# Side-chain changes in a nanobody modelled against a cupin domain protein

The target was a cupin domain-containing protein from the Terrabacteria group, and the sequence used may represent one domain of it. The starting nanobody sat against a site formed by several strands and an adjoining loop, where hydrophobic side chains were interspersed with polar ones.

Target sequence: MMFKKIIIPKEELQFRQDGFDNKYLINEGSRAIGLFAISKNQEIPAQISAQDVCFFIIEGNIEVMLDDKNFNMKEGELLLIPKQTAYTVKMIEDTKFLTVRM

Starting nanobody: EVQLVESGGGLVQTGGSLRLSCTASGSILKFSTMGWYRQVPGTQYELVAGIDFFGVTTYEDSVKGRFTISRDNAKNTLYLQMNSLKPEDTGMYYCAGKRGGRAPESWGQGTQVTVSS

Predicted starting complex, target first:
Amino acid sequence: MMFKKIIIPKEELQFRQDGFDNKYLINEGSRAIGLFAISKNQEIPAQISAQDVCFFIIEGNIEVMLDDKNFNMKEGELLLIPKQTAYTVKMIEDTKFLTVRM
Amino acid sequence: EVQLVESGGGLVQTGGSLRLSCTASGSILKFSTMGWYRQVPGTQYELVAGIDFFGVTTYEDSVKGRFTISRDNAKNTLYLQMNSLKPEDTGMYYCAGKRGGRAPESWGQGTQVTVSS
């Protein structure tokens, strides 16, 4: 539990070669706040979330593809994806990011 | 094609614990979602617990607080820790994975869990 503490998100994560690193700040069923470090060589399968999803880029670069739109996201940028929307994520660089599900 | 093999089932008394394992023949990070399903003979399959690529978990209401799904990506293994077991938890338990479809595309052969009174 990370309540009542200042968190420096990029310092909570390390890139891994055999998967990815993650830490959930909140993980309560349909509500989650997660931190992720995913290298560009990690393939990510297509996703559909039952909750609205927020992506916020802490460092690095990803491409998010949903419907017929592609979004290139860099440090400091945020994207909201509605629930029940199929999307794919491509790691352009080693990237650290935050997700919120609600 | 990723093959899934379950283990860890058995006979246990009410109140006991079991840990199920599901070992994959390849990377489990290929699945958008993995889960444990169970079937009592003559009934439909029900999702017991699921975990998505990012690690978000879901649980059937009757197992919340008693069962914990987890995974070890380096070992390509999915787990189900079952505590405080009840006779109604008896059934065949299956590991399954989705690759982006609405239904699981890969299934294991199952492992029997029997909870005695």

All structures and binding outcomes here were predicted by computation, and none came from an assay. Residues are numbered sequentially along each chain, without an antibody numbering scheme.

The starting interface was built from the binder's CDR1 (L29, K30, S32) and CDR2 (F53, F54, V56). Every change was made to the binder, and each variant was derived from and compared with the current lead, initially the starting nanobody.

Variant 1. L29->T shortened a CDR1 leucine that lay against target F20 and Q42, and G101->N replaced a CDR3 glycine with no stable contact. The pair was predicted to be unfavorable for binding and was not kept. No reliable pose emerged, so new contacts could not be assigned. The smaller, polar threonine may have covered target F20 poorly.

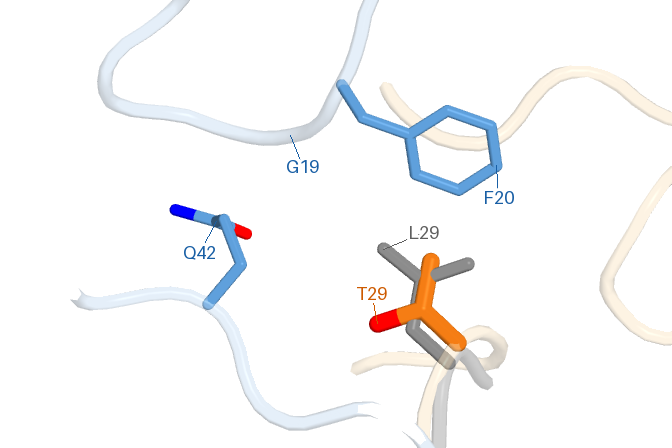
Binder L29->T beside target G19, F20 and Q42, with the old side chain gray, the new one orange and target residues blue. These views use one predicted model apiece and draw its polar contacts as dashes; the description keeps to bonds found in a majority of the models.

Variant 2. S32->M replaced a serine resting on target P45, and F53->M removed a ring that contacted target F20, I44 and P45. By the prediction, these changes probably impaired binding, and they were dropped. The binder could not be placed with confidence. Methionine is hydrophobic, but may have been too flexible to replace the ring or too long to replace serine.

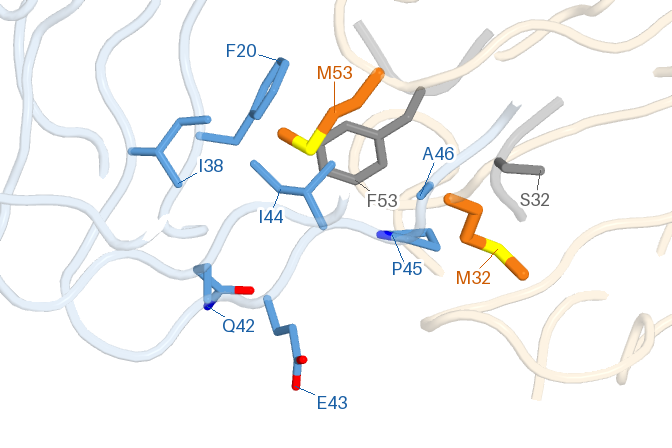
Binder S32->M and F53->M with target F20, I44, P45 and A46.

Variant 3. K30->Y replaced the lysine that formed a salt bridge with target E43, while F53->S removed the ring against target F20, I44 and P45. With both, the modelled complex seemed more loosely bound, and the current lead stood. The pose was uncertain, but loss of either the charge pair or the hydrophobic surface could have been responsible.

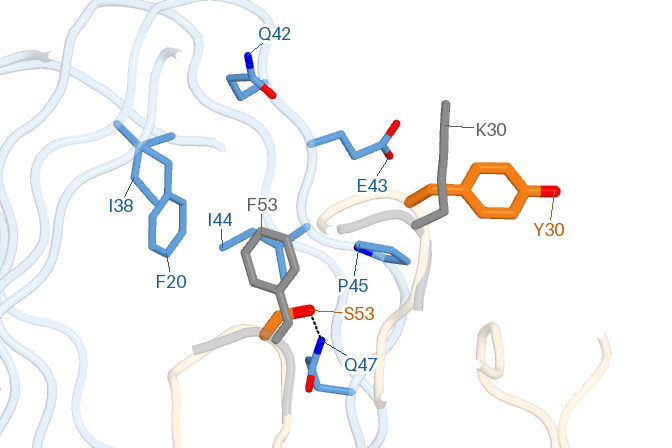
Binder K30->Y and F53->S with target F20, E43, I44 and P45.

Variant 4. S32->R put a long, charged side chain where serine met target P45, and F53->G deleted the side chain touching target F20, I44 and P45. The model expected binding to fall, and neither change was retained. No dependable geometry resulted. Glycine plausibly left the hydrophobic patch uncovered, and arginine may have crowded its edge.

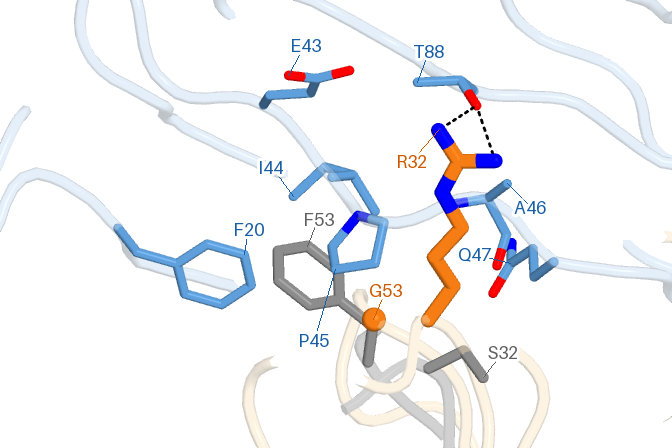
Binder S32->R and F53->G with target F20, I44, P45 and A46.

Variant 5. D52->E lengthened a CDR2 residue that grazed target R101. F54->I replaced a residue that packed against target F36, Q47 and F97 and hydrogen-bonded through its backbone to target N22 and Y24. The computed effect was unfavorable, and the variant was set aside. Its contacts were unresolved, although branched isoleucine may have lacked the reach of the phenyl ring.

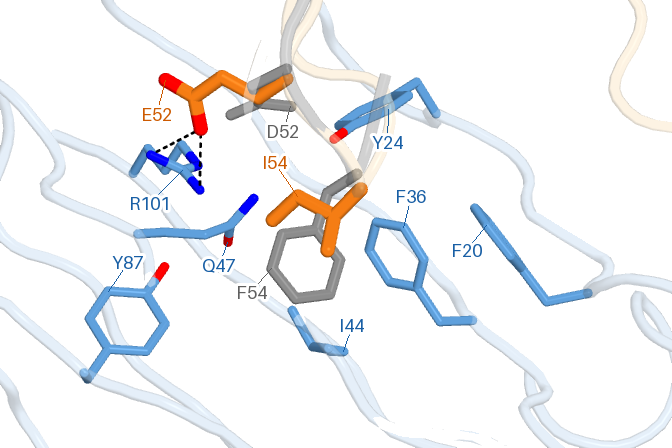
Binder D52->E and F54->I with target Y24, F36, Q47 and R101.

Variant 6. K30->Y removed the lysine paired with target E43, and G55->T added a side chain to a CDR2 position that lightly touched target Y24 and N27. In the model, the pair probably improved binding, and this variant became the current lead. Y30 only brushed target P45, whereas T55 hydrogen-bonded to target N22. That bond may have outweighed the lost salt bridge, although neither change was tested alone. The result also pointed to F53->S as the likelier liability in variant 3.

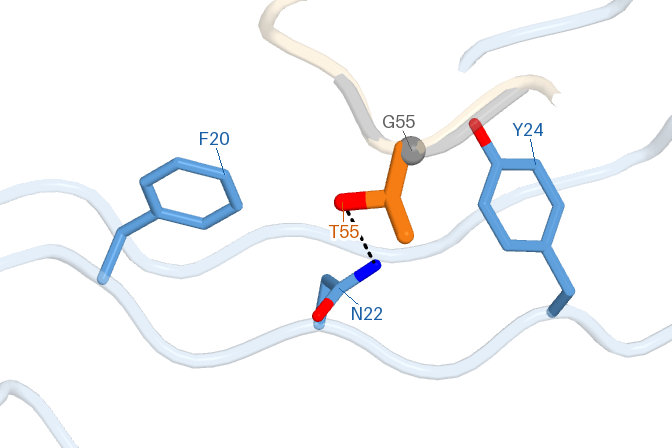
Binder G55->T with target F20, N22 and Y24.

Variant 7. L29->I altered the leucine against target F20, and Y30->R replaced the tyrosine skimming target P45. With these changes, the predicted complex seemed far more loosely bound, and both were discarded. No trustworthy pose was obtained. Because isoleucine preserves hydrophobicity, side-chain shape may have mattered at position 29, though the arginine could also have contributed.

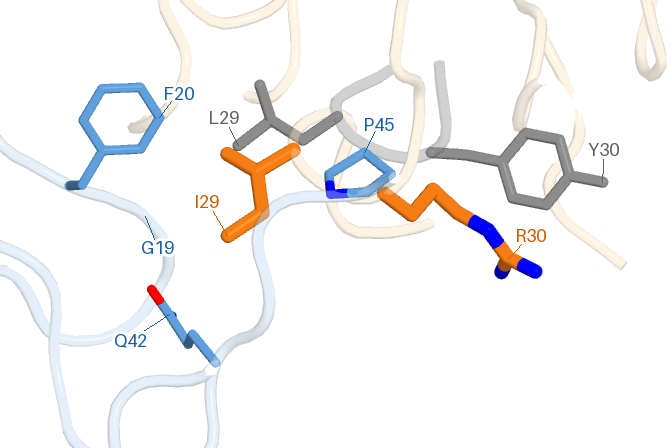
Binder L29->I and Y30->R with target F20, Q42 and P45.

Variant 8. F54->H changed the ring lying against target F36, Q47 and F97, and R99->Y replaced a CDR3 arginine resting on target P45. The model expected binding to fall sharply, so the current lead was unchanged. The binder's placement was unclear. The smaller, more polar histidine may have suited the target's aromatic cluster poorly, and a rigid tyrosine may not have reproduced the arginine's packing.

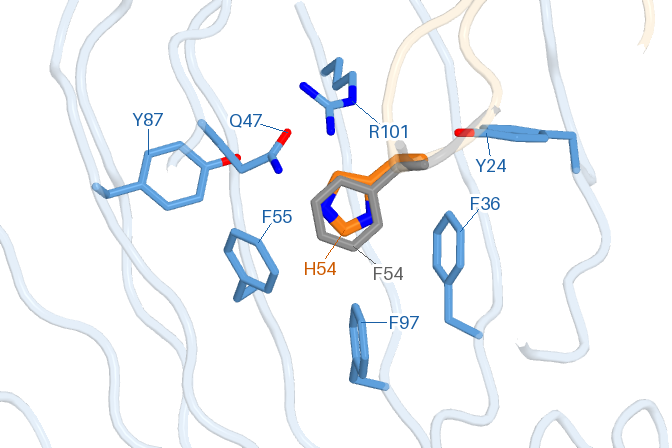
Binder F54->H, with the variant laid onto the earlier design's pose, among target Y24, F36, Q47 and F97.

Variant 9. D52->S replaced the aspartate in marginal contact with target R101, and V56->T introduced a hydroxyl where valine packed against that same arginine. Essentially no effect on binding was predicted, and the changes were not carried forward. S52 had no persistent contact, while T56 hydrogen-bonded to target Y24. The new bond may simply have offset the contacts lost with target R101.

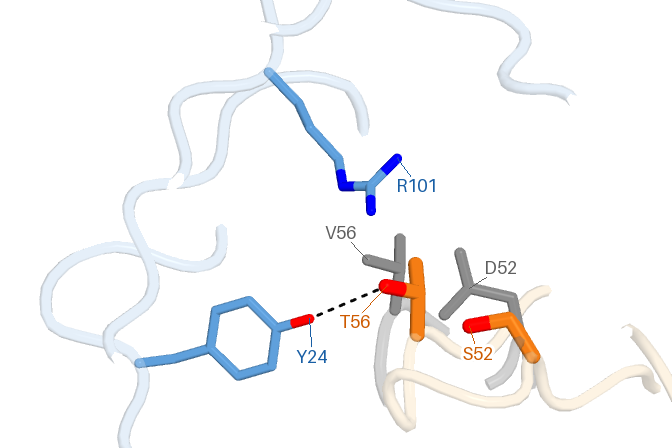
Binder D52->S and V56->T with target Y24 and R101.

Variant 10. F31->L replaced a CDR1 ring that just reached target P45, and R99->H shortened the residue packed against that proline. According to the model, the pair probably impaired binding severely, and it was rejected. New contacts could not be determined. Histidine may have fallen short of the proline, or F31 may have been supporting the shape of CDR1.

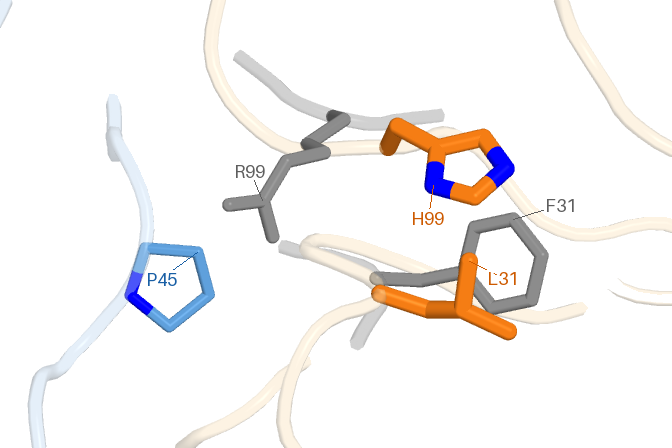
Binder F31->L and R99->H with target P45.

Variant 11. F54->Y added a hydroxyl to the ring contacting target F36, Q47 and F97, and G100->S replaced a CDR3 glycine that grazed target A46. The modelled complex seemed much more loosely bound, and neither change was kept. No convincing pose was found. The cost of burying a hydroxyl among hydrophobic residues was one possible cause, but the serine's effect could not be separated.

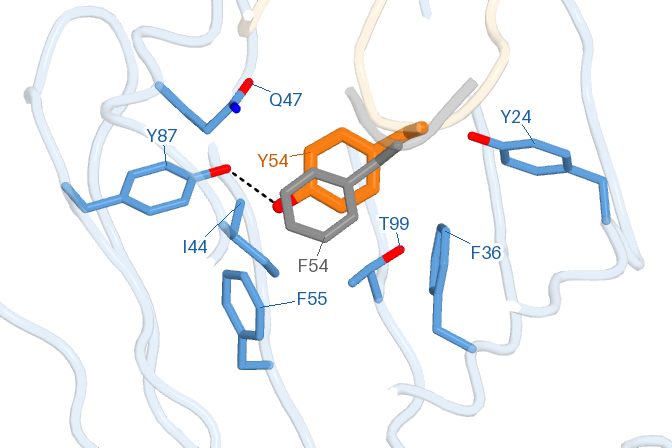
Binder F54->Y with target Y24, F36, Q47, F55 and Y87.

Variant 12. S32->G removed the side chain against target P45, and F53->R replaced the ring touching target F20, Q42, I44 and P45. For this pair, the model expected a large fall in binding, and the current lead remained. The interface was left undefined. A charged arginine was presumably a poor match for this largely nonpolar patch.

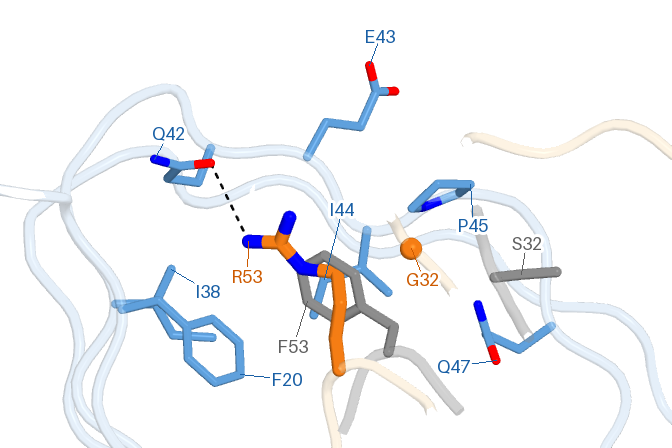
Binder S32->G and F53->R with target F20, Q42, I44 and P45.

Variant 13. F31->R and G100->P replaced residues in light contact with target P45 and A46, respectively. The combination was predicted to be strongly unfavorable and was dropped. It gave no reliable pose, and such slight original contacts did not explain the size of the loss. Removing an aromatic residue or constraining the backbone with proline may have distorted the binder's loops.

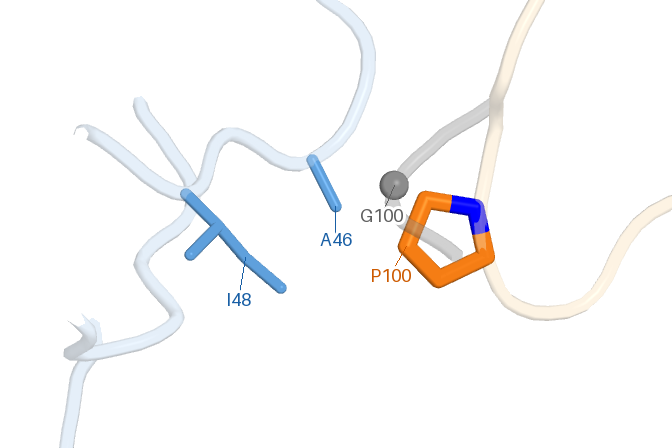
Binder G100->P, with the variant laid onto the earlier design's pose, beside target A46 and I48.

Variant 14. L29->Y enlarged the residue against target F20, while F53->G removed the ring contacting target F20, Q42, I44 and P45. As computed, these changes probably weakened binding greatly, and they were not retained. The binder's position was uncertain. An aromatic ring added in CDR1 apparently could not stand in for the one removed from CDR2.

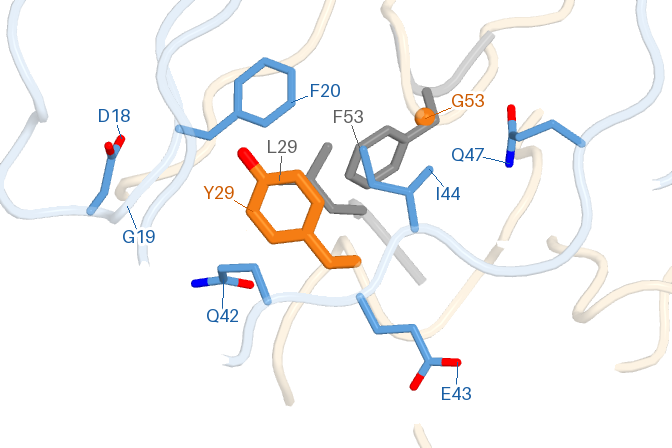
Binder L29->Y and F53->G with target D18, F20, Q42 and I44.

Variant 15. V56->I extended the valine packed against target R101, and G100->R replaced the glycine that brushed target A46. With both, the modelled complex seemed more tightly bound, and this variant became the current lead. I56 contacted target Y24 as well as R101, whereas binder R100 had no stable partner. The added hydrophobic reach of isoleucine was the simplest explanation, though it was not isolated from the arginine change.

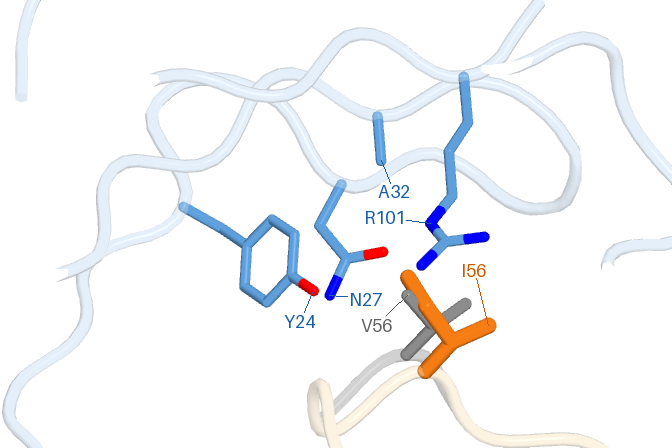
Binder V56->I with target Y24, N27, A32 and R101.

Variant 16. F31->W enlarged the ring at the edge of target P45, and F53->Y added a hydroxyl to the ring against target F20, I44 and P45. The model expected binding to fall steeply, and the variant was discarded. No pose could be assigned confidently. Both positions remained aromatic, which suggested that at least one had little tolerance for extra bulk or polarity.

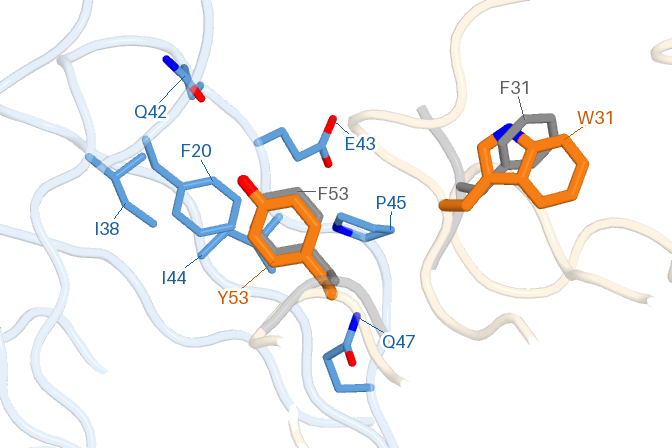
Binder F31->W and F53->Y with target F20, I38, I44 and P45.

Variant 17. T58->K in CDR2 and G101->N in CDR3 replaced residues that made no sustained contact with the target. The pair was predicted to be favorable, and the variant became the current lead. Neither new residue engaged the target steadily. Elsewhere, binder S32 gained a hydrogen bond to the backbone of target A46, binder F54 reached target F55, and binder T55 packed against target F20. The benefit therefore appeared indirect, perhaps through loop positioning. The presence of G101->N here also made L29->T the likelier cause of the loss in variant 1.

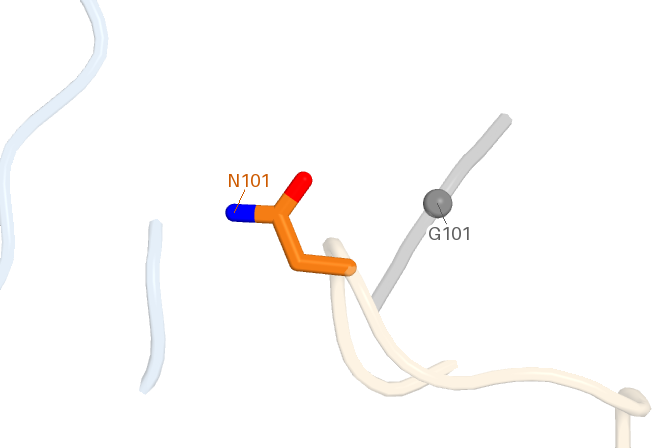
Binder G101->N, with no target residue close enough to be drawn.

Variant 18. R99->L replaced the arginine against target P45, and R100->D replaced one that, in the current lead, lay against target A46 and I48. By the prediction, the pair probably impaired binding severely, and it was not kept. The binder adopted a different pose, in which L99 only grazed target N27, E28 and G29, and D100 grazed target N27. Losing the packing or positive charge of the two arginines may have destabilized the earlier arrangement.

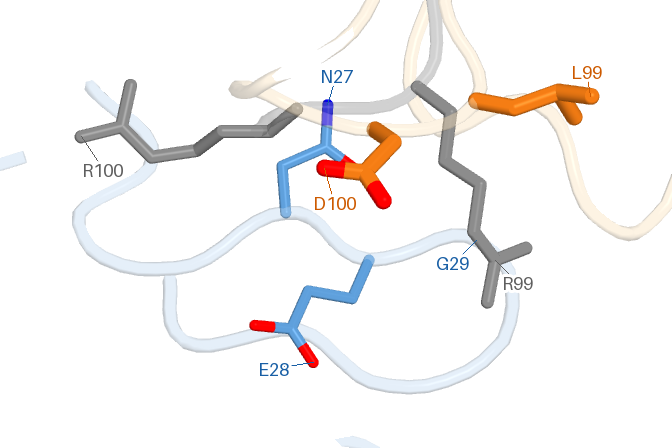
Binder R99->L and R100->D, with the earlier binder laid onto the variant's pose, beside target N27, E28 and G29.

The best design overall was variant 17, which carried K30->Y, G55->T, V56->I, T58->K, G100->R and G101->N. It was predicted to bind far better than the starting nanobody, although its interface was modelled with only moderate confidence.

Final nanobody: EVQLVESGGGLVQTGGSLRLSCTASGSILYFSTMGWYRQVPGTQYELVAGIDFFTITKYEDSVKGRFTISRDNAKNTLYLQMNSLKPEDTGMYYCAGKRRNRAPESWGQGTQVTVSS

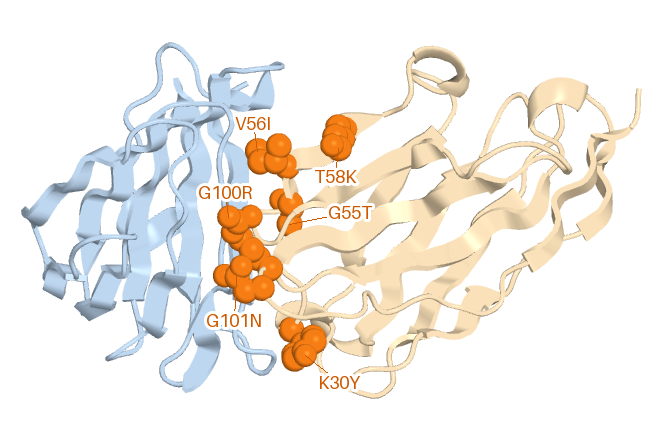
The whole final complex, with the target pale blue, the binder pale orange and side chains that differ from the start shown as orange spheres.

The predictions favored an interface centered on two CDR2 phenylalanines. Binder F53 covered target F20, I44 and P45. Binder F54 sat among target F36, I44, Q47, F55, Y87 and F97, with its backbone hydrogen-bonded to target Y24. Beside them, the favored designs had a small hydrogen-bonding threonine at binder position 55, facing target N22, and a hydrophobic isoleucine at 56, spanning target Y24 and R101.

Around this core, the predictions favored leucine at binder position 29 against target F20 and Q42, a small serine at 32 beside target P45 and A46, and long arginines at 99 and 100 along target P45, A46 and I48. Binder framework residue A74 added packing and a backbone hydrogen bond to target D18. The salt bridge to target E43 appeared dispensable.

The predictions argued against replacing either central phenylalanine, even with tyrosine, and against disturbing binder L29, F31, S32 or R99. Every variant that altered one of these residues was predicted to bind less well, but because changes always came in pairs, the preference at any single position remained an inference.